# Mutating a minibinder against a LytTR-type domain

The target was an HTH LytTR-type domain-containing protein from Eubacteriales, possibly represented here by a single domain. Its binding site lay across several strands and their connecting loops, with hydrophobic side chains among charged ones. All structures and binding effects described here were computed, not measured.

Target sequence: MTQTSISRRKNTVFFRKDGRIILLDIHDIIYIEHHSRTIFLHTVRGVFLIPYMTLCAIHERLGNDFLCQCHKSYLVNPIYVEQFIRSRNVIILKNYFGNVSVGRHYRKSFLENMHYN

Starting binder, 76 residues: GEEEQEEAMYQKAGEVAEQQGRSQDEVYALFLLAVKYPEILEEAKRRYPNFEELSPSEQERIFEELFAEARRRANQ

The predicted pose of the binder on its target:
């Protein structure tokens, strides 16, 4: 009954919810969080919810070219990373968009991605 | 623990969803939003004294509006 979906074509992300279509550019997506069956899509335009979706599923739908997994529950857009605090395994995001944890098992691959992006 | 609290909240979302003819997962996501961002919830209640009596769709629209406002201020 709920009509929430998300998909991508080139650099445009189509977010459909309850009869609304919200068009986002991939550069508007700051990070994506999964918590308890729900995706929290953090964008420059606010936070949008996608009920009953996994982090793996949304990563596949949006593509791997602009989002880096840094935690079992987080994907981050590298263009929004301001700083990484090694002692706390925390990413500080640009423009006061918040902080995102880096999981121990993701630290090496995250740091390698930052060097090559 | 936290898993038992989340399970209880999920079951409660099912009761609310049935009463309002909505998806349990949609209602649950809204509950998570309120728990995760209590400062947004408090602002919503301040602006709309009847907030808790509004439908989940209206509540979510208000949250989206408040989040958009907060992002604009942070981005300026």
């Amino acid at each position: 009954m709920t009509q929430t979906s998300i998909s991508r074509r080139k650099n445009t992300v189509f977010f459909r919810k309850d009869g609304r279509i919200i068009l986002l550019d991939i550069h508007d997506i700051i990070y994506i969080e999964h918590h308890s069956r729900t995706i929290f899509l953090h964008t420059v335009r606010g936070v949008f919810l996608i009920p009953y979706m996994t982090l793996c599923a949304i990563h596949e739908r949006l593509g791997n070219d602009f989002l880096c997994q840094c935690h079992k529950s987080y994907l981050v857009n590298p263009i929004y990373v301001e700083q990484f605090i090694r002692s706390r395994n925390v990413i500080i995001l640009k423009n006061y968009f918040g902080n995102v944890s880096v999981g121990r098992h993701y630290r090496k691959s995250f740091l390698e991605n930052m060097h090559y992006n | 623990g936290e898993e038992e609290q989340e399970e209880a909240m999920y079951q409660k979302a099912g009761e609310v969803a049935e009463q309002q003819g909505r998806s349990q997962d949609e209602v649950y996501a809204l509950f998570l939003l309120a728990v995760k961002y209590p400062e947004i919830l408090e602002e919503a209640k301040r602006r709309y004294p009847n907030f808790e009596e509004l439908s989940p769709s209206e509540q979510e629209r208000i949250f989206e509006e408040l989040f958009a406002e907060a992002r604009r201020r942070a981005n300026q």

The helical binder initially faced this site mainly through its second and fourth helices. Each design was made from, and compared with, the best design so far; all mutations were in the binder.

## 1. F31->Y, E64->Q and R71->Y

When F31->Y, E64->Q and R71->Y were introduced, the predicted verdict for binding was essentially no change. In helix 4, Y71 preserved the arginine's hydrogen bond to target H42 and added contact with target G46, but Q64 gave up a salt bridge to target R20. Position 31 had no lasting target contact. A gain and a loss may have cancelled, and the starting design was retained.

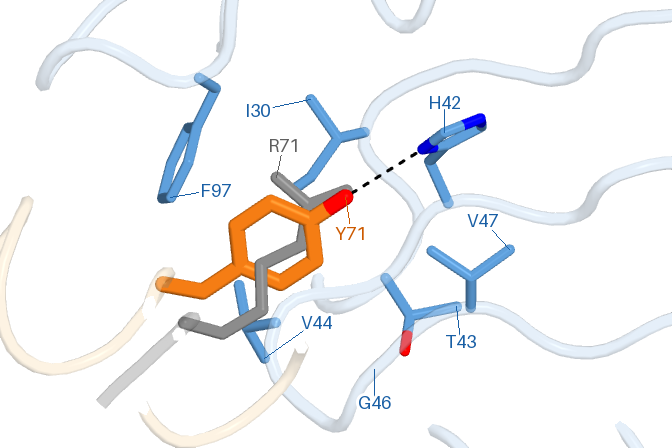
R71->Y is shown near target H42, V44 and F97, with the old side chain gray, the new one orange and target residues blue. Dashes in these pictures mark polar contacts in a single prediction; some don't hold up in repeat predictions, and the text doesn't count them.

## 2. Y37->H, S57->K and R71->Y

Together, Y37->H, S57->K and R71->Y rendered the binder far more potent in predicted binding. Y71 lay against target I30, V44 and F97, a hydrophobic patch plausibly better suited to a ring than to a charge. The binder's loop residue 37 left target F40 and only grazed H42, while position 57 remained at the fringe of target D18. Elsewhere, binder D25 gained a salt bridge to target R37. No mutation could be credited alone, and all three were carried forward.

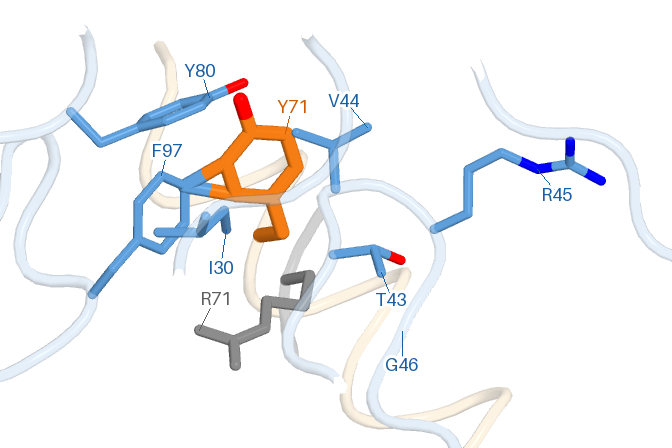
R71->Y is shown with target I30, V44 and F97.

## 3. F31->Y

Here F31->Y kept predicted binding about level. Neither ring at this helix 2 position touched the target consistently, so the added hydroxyl had no evident partner there. The mutation was set aside.

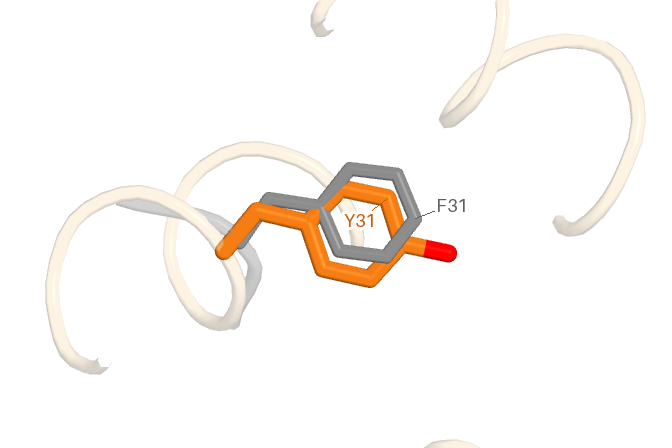
F31->Y is shown, with no target residue near enough to draw.

## 4. E26->A, R61->H and A74->V

With E26->A, R61->H and A74->V, the computed verdict was severe impairment, and they were discarded. Previously, binder E26 had rested on target P51, R61 on target R20, and A74 on target N95. Shortened side chains or a branched valine in helix 4 might have disturbed the fit, but no reliable complex emerged to distinguish these possibilities.

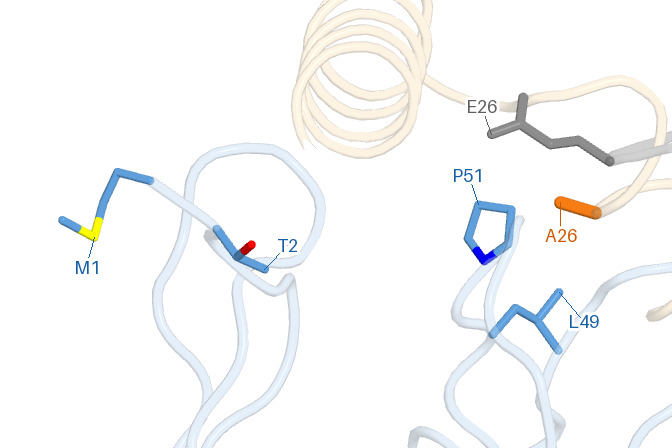
E26->A is shown with target L49 and P51.

## 5. N50->D

N50->D rendered the binder neither appreciably more nor less potent in the prediction. This loop position made no persistent target contact as either amide or acid, consistent with the charge mattering little. The best design so far stood.

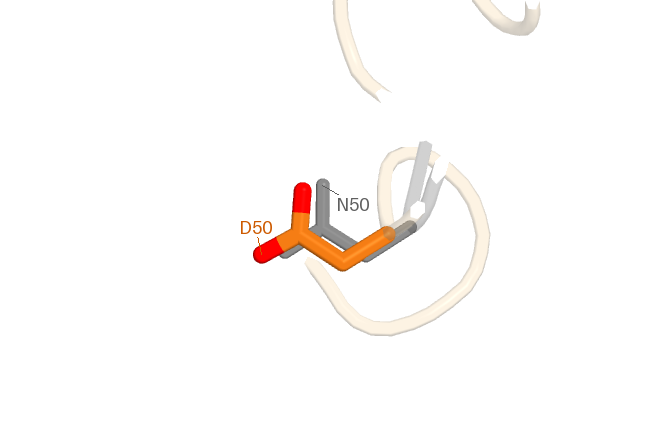
N50->D is shown without any target residue in drawing range.

## 6. K57->R, F67->V and A68->L

Here K57->R, F67->V and A68->L sharply lowered predicted binding and were rejected. In helix 4, F67 had covered target G46 and V47, A68 had met target R45, and K57 had brushed target D18. Valine offers less surface than phenylalanine and leucine needs more room than alanine, but the variant's placement was too uncertain to confirm either explanation.

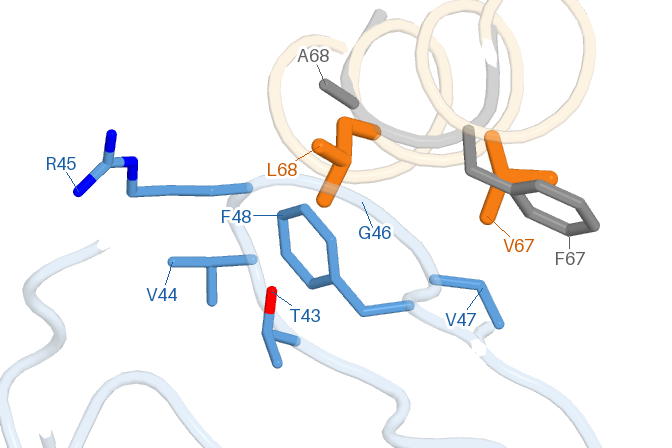
A68->L and F67->V are overlaid on the earlier design's pose, near target R45, G46 and V47.

## 7. E2->R, F31->Y and A34->G

When E2->R, F31->Y and A34->G were introduced, the predicted verdict was improvement, and all three were kept. None of these positions engaged the target steadily before or afterwards, so the contacts did not explain the gain. Since F31->Y had been neutral alone, the other mutations or the combination probably mattered.

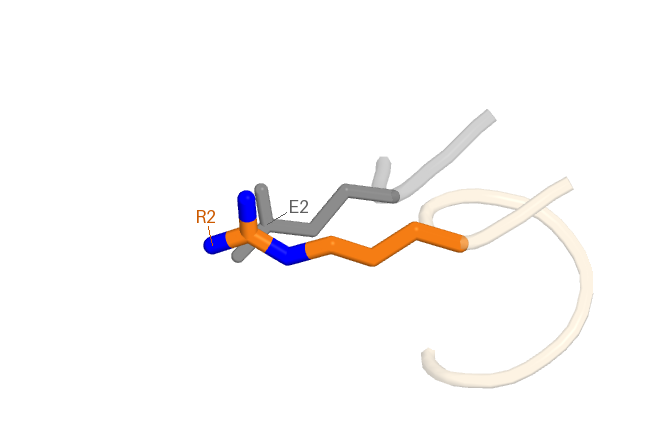
E2->R is shown, with no target residue close enough to include.

## 8. L30->N, L32->V and R61->E

L30->N, L32->V and R61->E rendered the binder much less potent in modelled binding and were dropped. In helix 2, polar N30 scarcely reached target L49, which leucine had contacted, whereas V32 retained target H35 and added F40. E61 lost contact with target R20 despite their opposite charges. Reduced packing may have contributed, although the individual effects were unresolved.

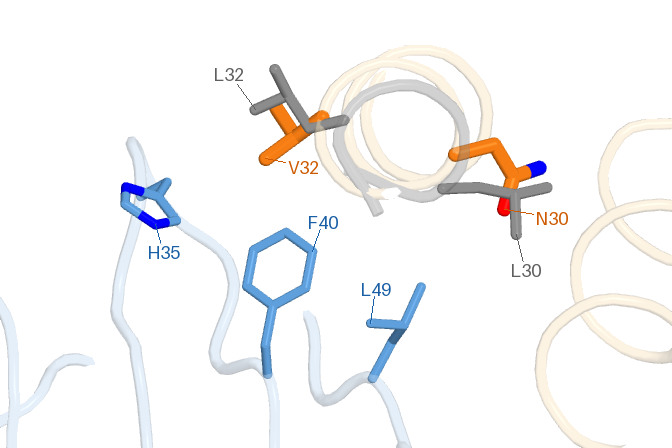
L32->V and L30->N are shown with target H35, F40 and L49.

## 9. R22->M

Here R22->M raised predicted binding, and this became the best design so far. The loop arginine had only skimmed target D18, and methionine made no regular target contact. Binder E26 and L33 now met target L49, while binder L30 left it. The benefit therefore seemed indirect, perhaps through a resettling of helix 2.

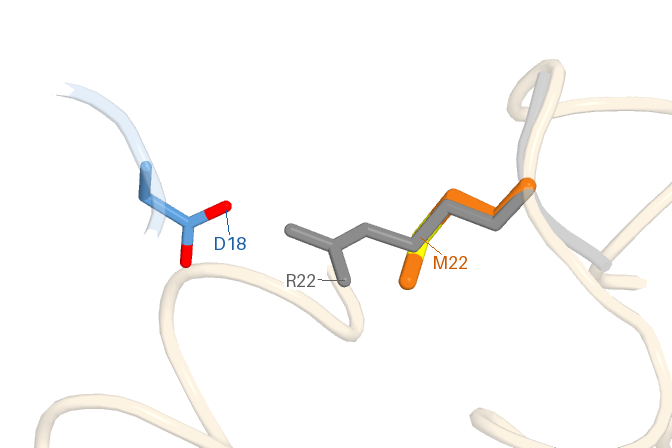
R22->M is shown with target D18.

## 10. R61->N, F67->Y and A74->I

With R61->N, F67->Y and A74->I, the predicted verdict was major impairment, and none was retained. These helix 4 positions had contacted target R20, G46/V47 and Y96/F97, respectively. An added hydroxyl at 67 or extra bulk at 74 could have crowded close packing, but no dependable binding arrangement was obtained.

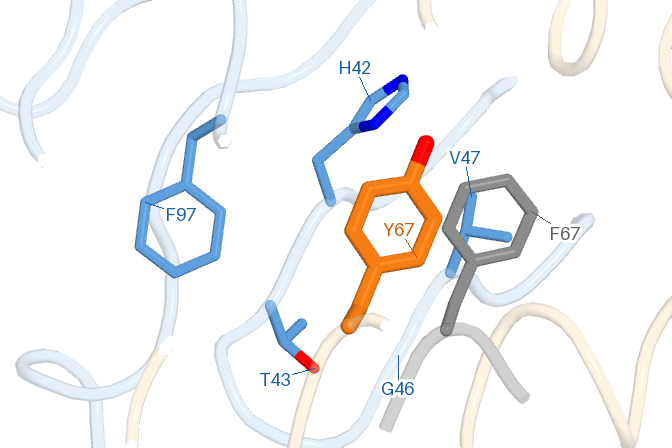
F67->Y is shown with target H42, G46 and V47.

## 11. F63->A, Y71->F and A74->L

F63->A, Y71->F and A74->L rendered the binder far less potent by prediction and were abandoned. Phenylalanine at 71 lacked the hydroxyl for tyrosine's hydrogen bond to target H42, and leucine enlarged a residue facing target Y96 and F97. F63, without a stable target contact, may have supported the binder's fold. The complex could not be placed confidently, leaving the cause open.

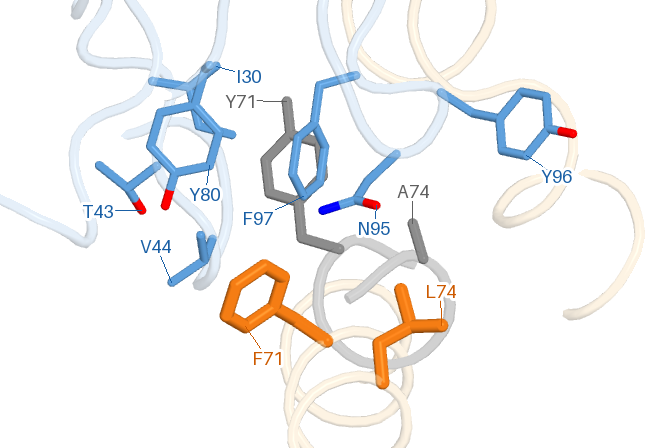
Y71->F and A74->L are shown near target I30, V44, Y96 and F97.

## 12. Y71->M

Here Y71->M lowered predicted binding, so tyrosine stayed. Methionine still reached target V44 and F97 but lost I30, T43, G46, V47 and the hydrogen bond to H42. This single substitution suggested that hydrophobicity alone was insufficient, and that the broad ring, its hydroxyl or both mattered.

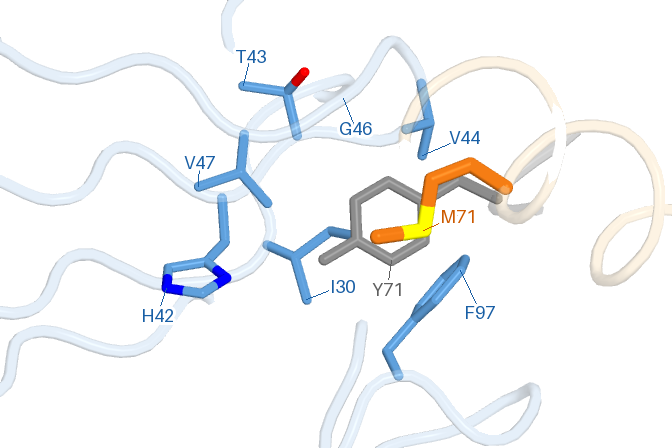
Y71->M is shown with target I30, H42, V44 and F97.

## 13. E26->A, K36->Y and A68->E

When E26->A, K36->Y and A68->E were introduced, the computed verdict was a large impairment, and they were rejected. Helix 2 lost two salt bridges at the mutated positions, from E26 to target K17 and from K36 to target E33. Binder Y36 leaned on target H35 instead, while E68 touched target R45 without pairing charges. The binder shifted, possibly because those anchors were gone.

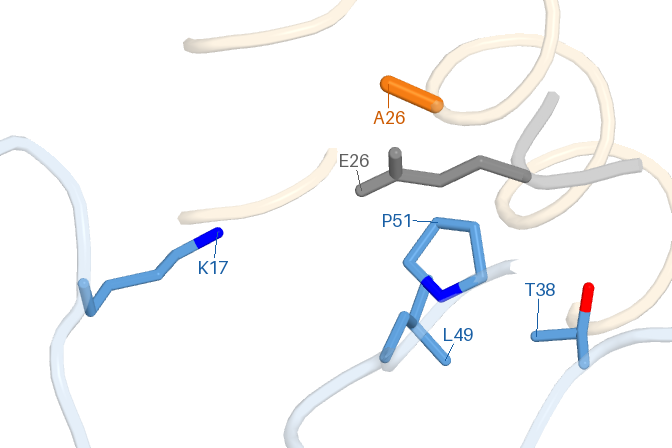
E26->A is shown with target K17, L49 and P51.

## 14. R61->Y

R61->Y rendered the binder less potent in predicted binding and was not adopted. Both side chains lay against target R20, and tyrosine removed a close pairing of positive charges, so the contacts offered no explanation for the loss. Arginines can stack on one another, and apparent repulsion was evidently a poor guide here.

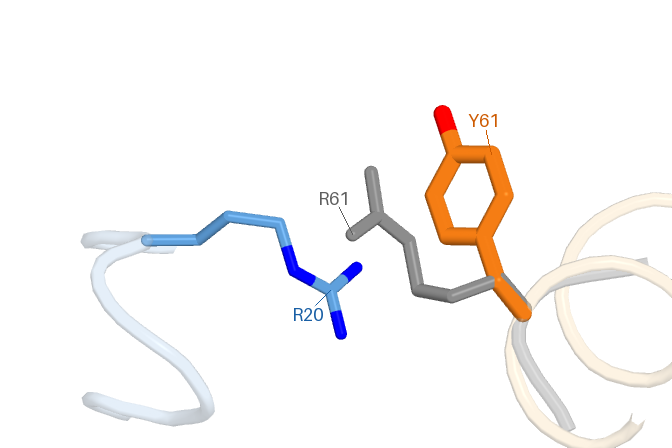
R61->Y is shown with target R20.

## 15. E26->K, K36->F and F67->W

Here E26->K, K36->F and F67->W greatly lowered predicted binding and were discarded. They reversed the charge facing target K17, removed the partner of target E33, and enlarged the ring over target G46 and V47. Any of these could have been harmful; no trustworthy model of the complex resulted.

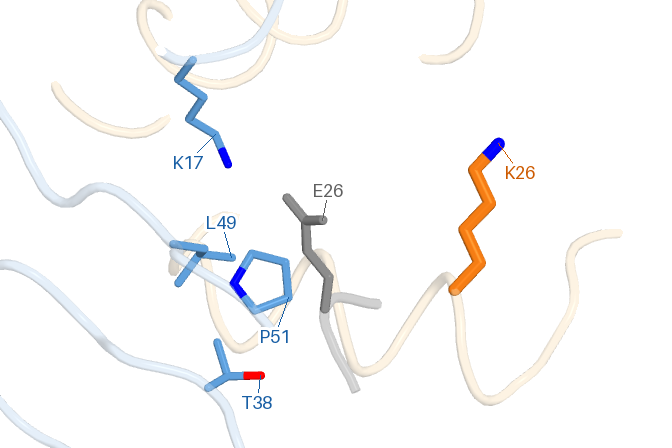
E26->K is superimposed on the earlier design's pose, near target K17, L49 and P51.

## 16. K36->L

With K36->L, the predicted verdict was severe impairment, and lysine was kept. Leucine exchanged the salt bridge to target E33 for contact with target H35. Binder H37 formed a hydrogen bond to target E33, but binder E26 lost its bridge to target K17. Together with the aromatic replacements, this implied that the position needed positive charge more than hydrophobic bulk.

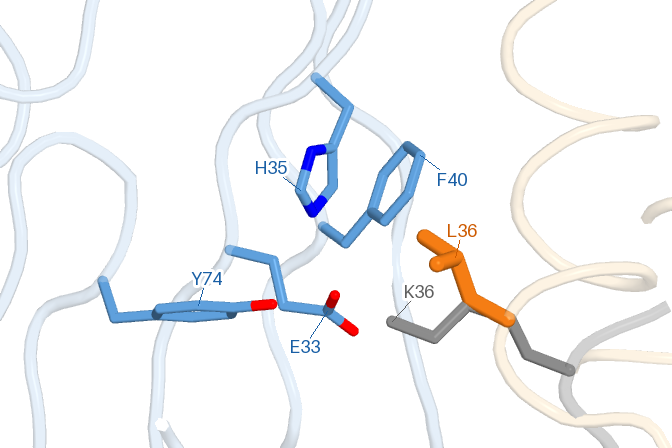
K36->L is shown with target E33, H35 and F40.

## 17. D25->Y, H37->S and E64->W

D25->Y, H37->S and E64->W rendered the binder far less potent in the calculations and were rejected. Aromatic rings replaced the acids paired with target R37 and R20, while binder H37 had only grazed target H42. Lost charge pairing or crowding was plausible, but the binder's position on the target was unresolved.

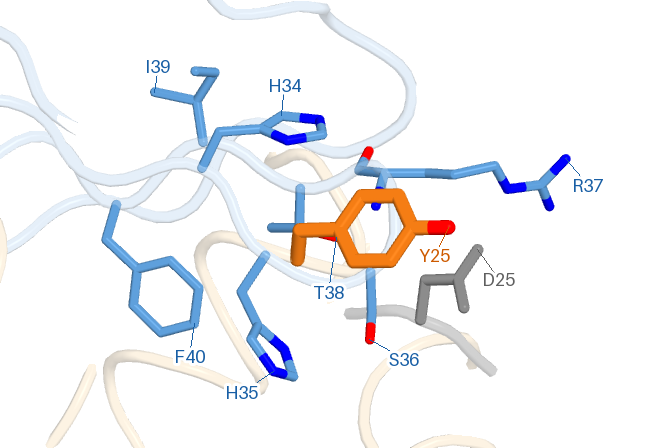
D25->Y is laid onto the earlier design's pose, near target H35, S36 and R37.

## The resulting binder

Design 9 was the best overall, with a confidently modelled interface and predicted binding far better than the start. It carried E2->R, R22->M, F31->Y, A34->G, Y37->H, S57->K and R71->Y.

Final sequence: GREEQEEAMYQKAGEVAEQQGMSQDEVYALYLLGVKHPEILEEAKRRYPNFEELSPKEQERIFEELFAEAYRRANQ

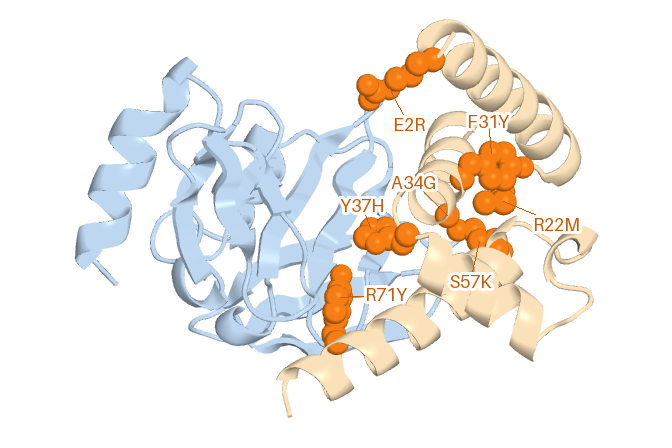
The final complex shows the target in pale blue, the binder in pale orange, and side chains differing from the start as orange spheres.

## What the predictions favored

The predictions favored two helices combining hydrophobic packing with complementary charges. Single mutations gave the clearest support to lysine at binder position 36, opposite target E33; tyrosine at 71, spanning target I30, V44 and F97 and bonding to H42; arginine at 61, beside target R20; and methionine over arginine at 22, outside the contact surface.

The remaining preferences rested on modelled contacts and combined mutations. Binder acids at 25, 26, 60 and 64 met target R37, K17, K17 and R20, respectively. Binder A29 and L33 covered target F40 and L49, F67 covered target G46 and V47, and small alanines suited 68 and 74. The predictions argued against trading salt bridges for hydrophobic bulk or giving up the tyrosine at 71 and, less certainly, against altering F67 or enlarging those two alanines.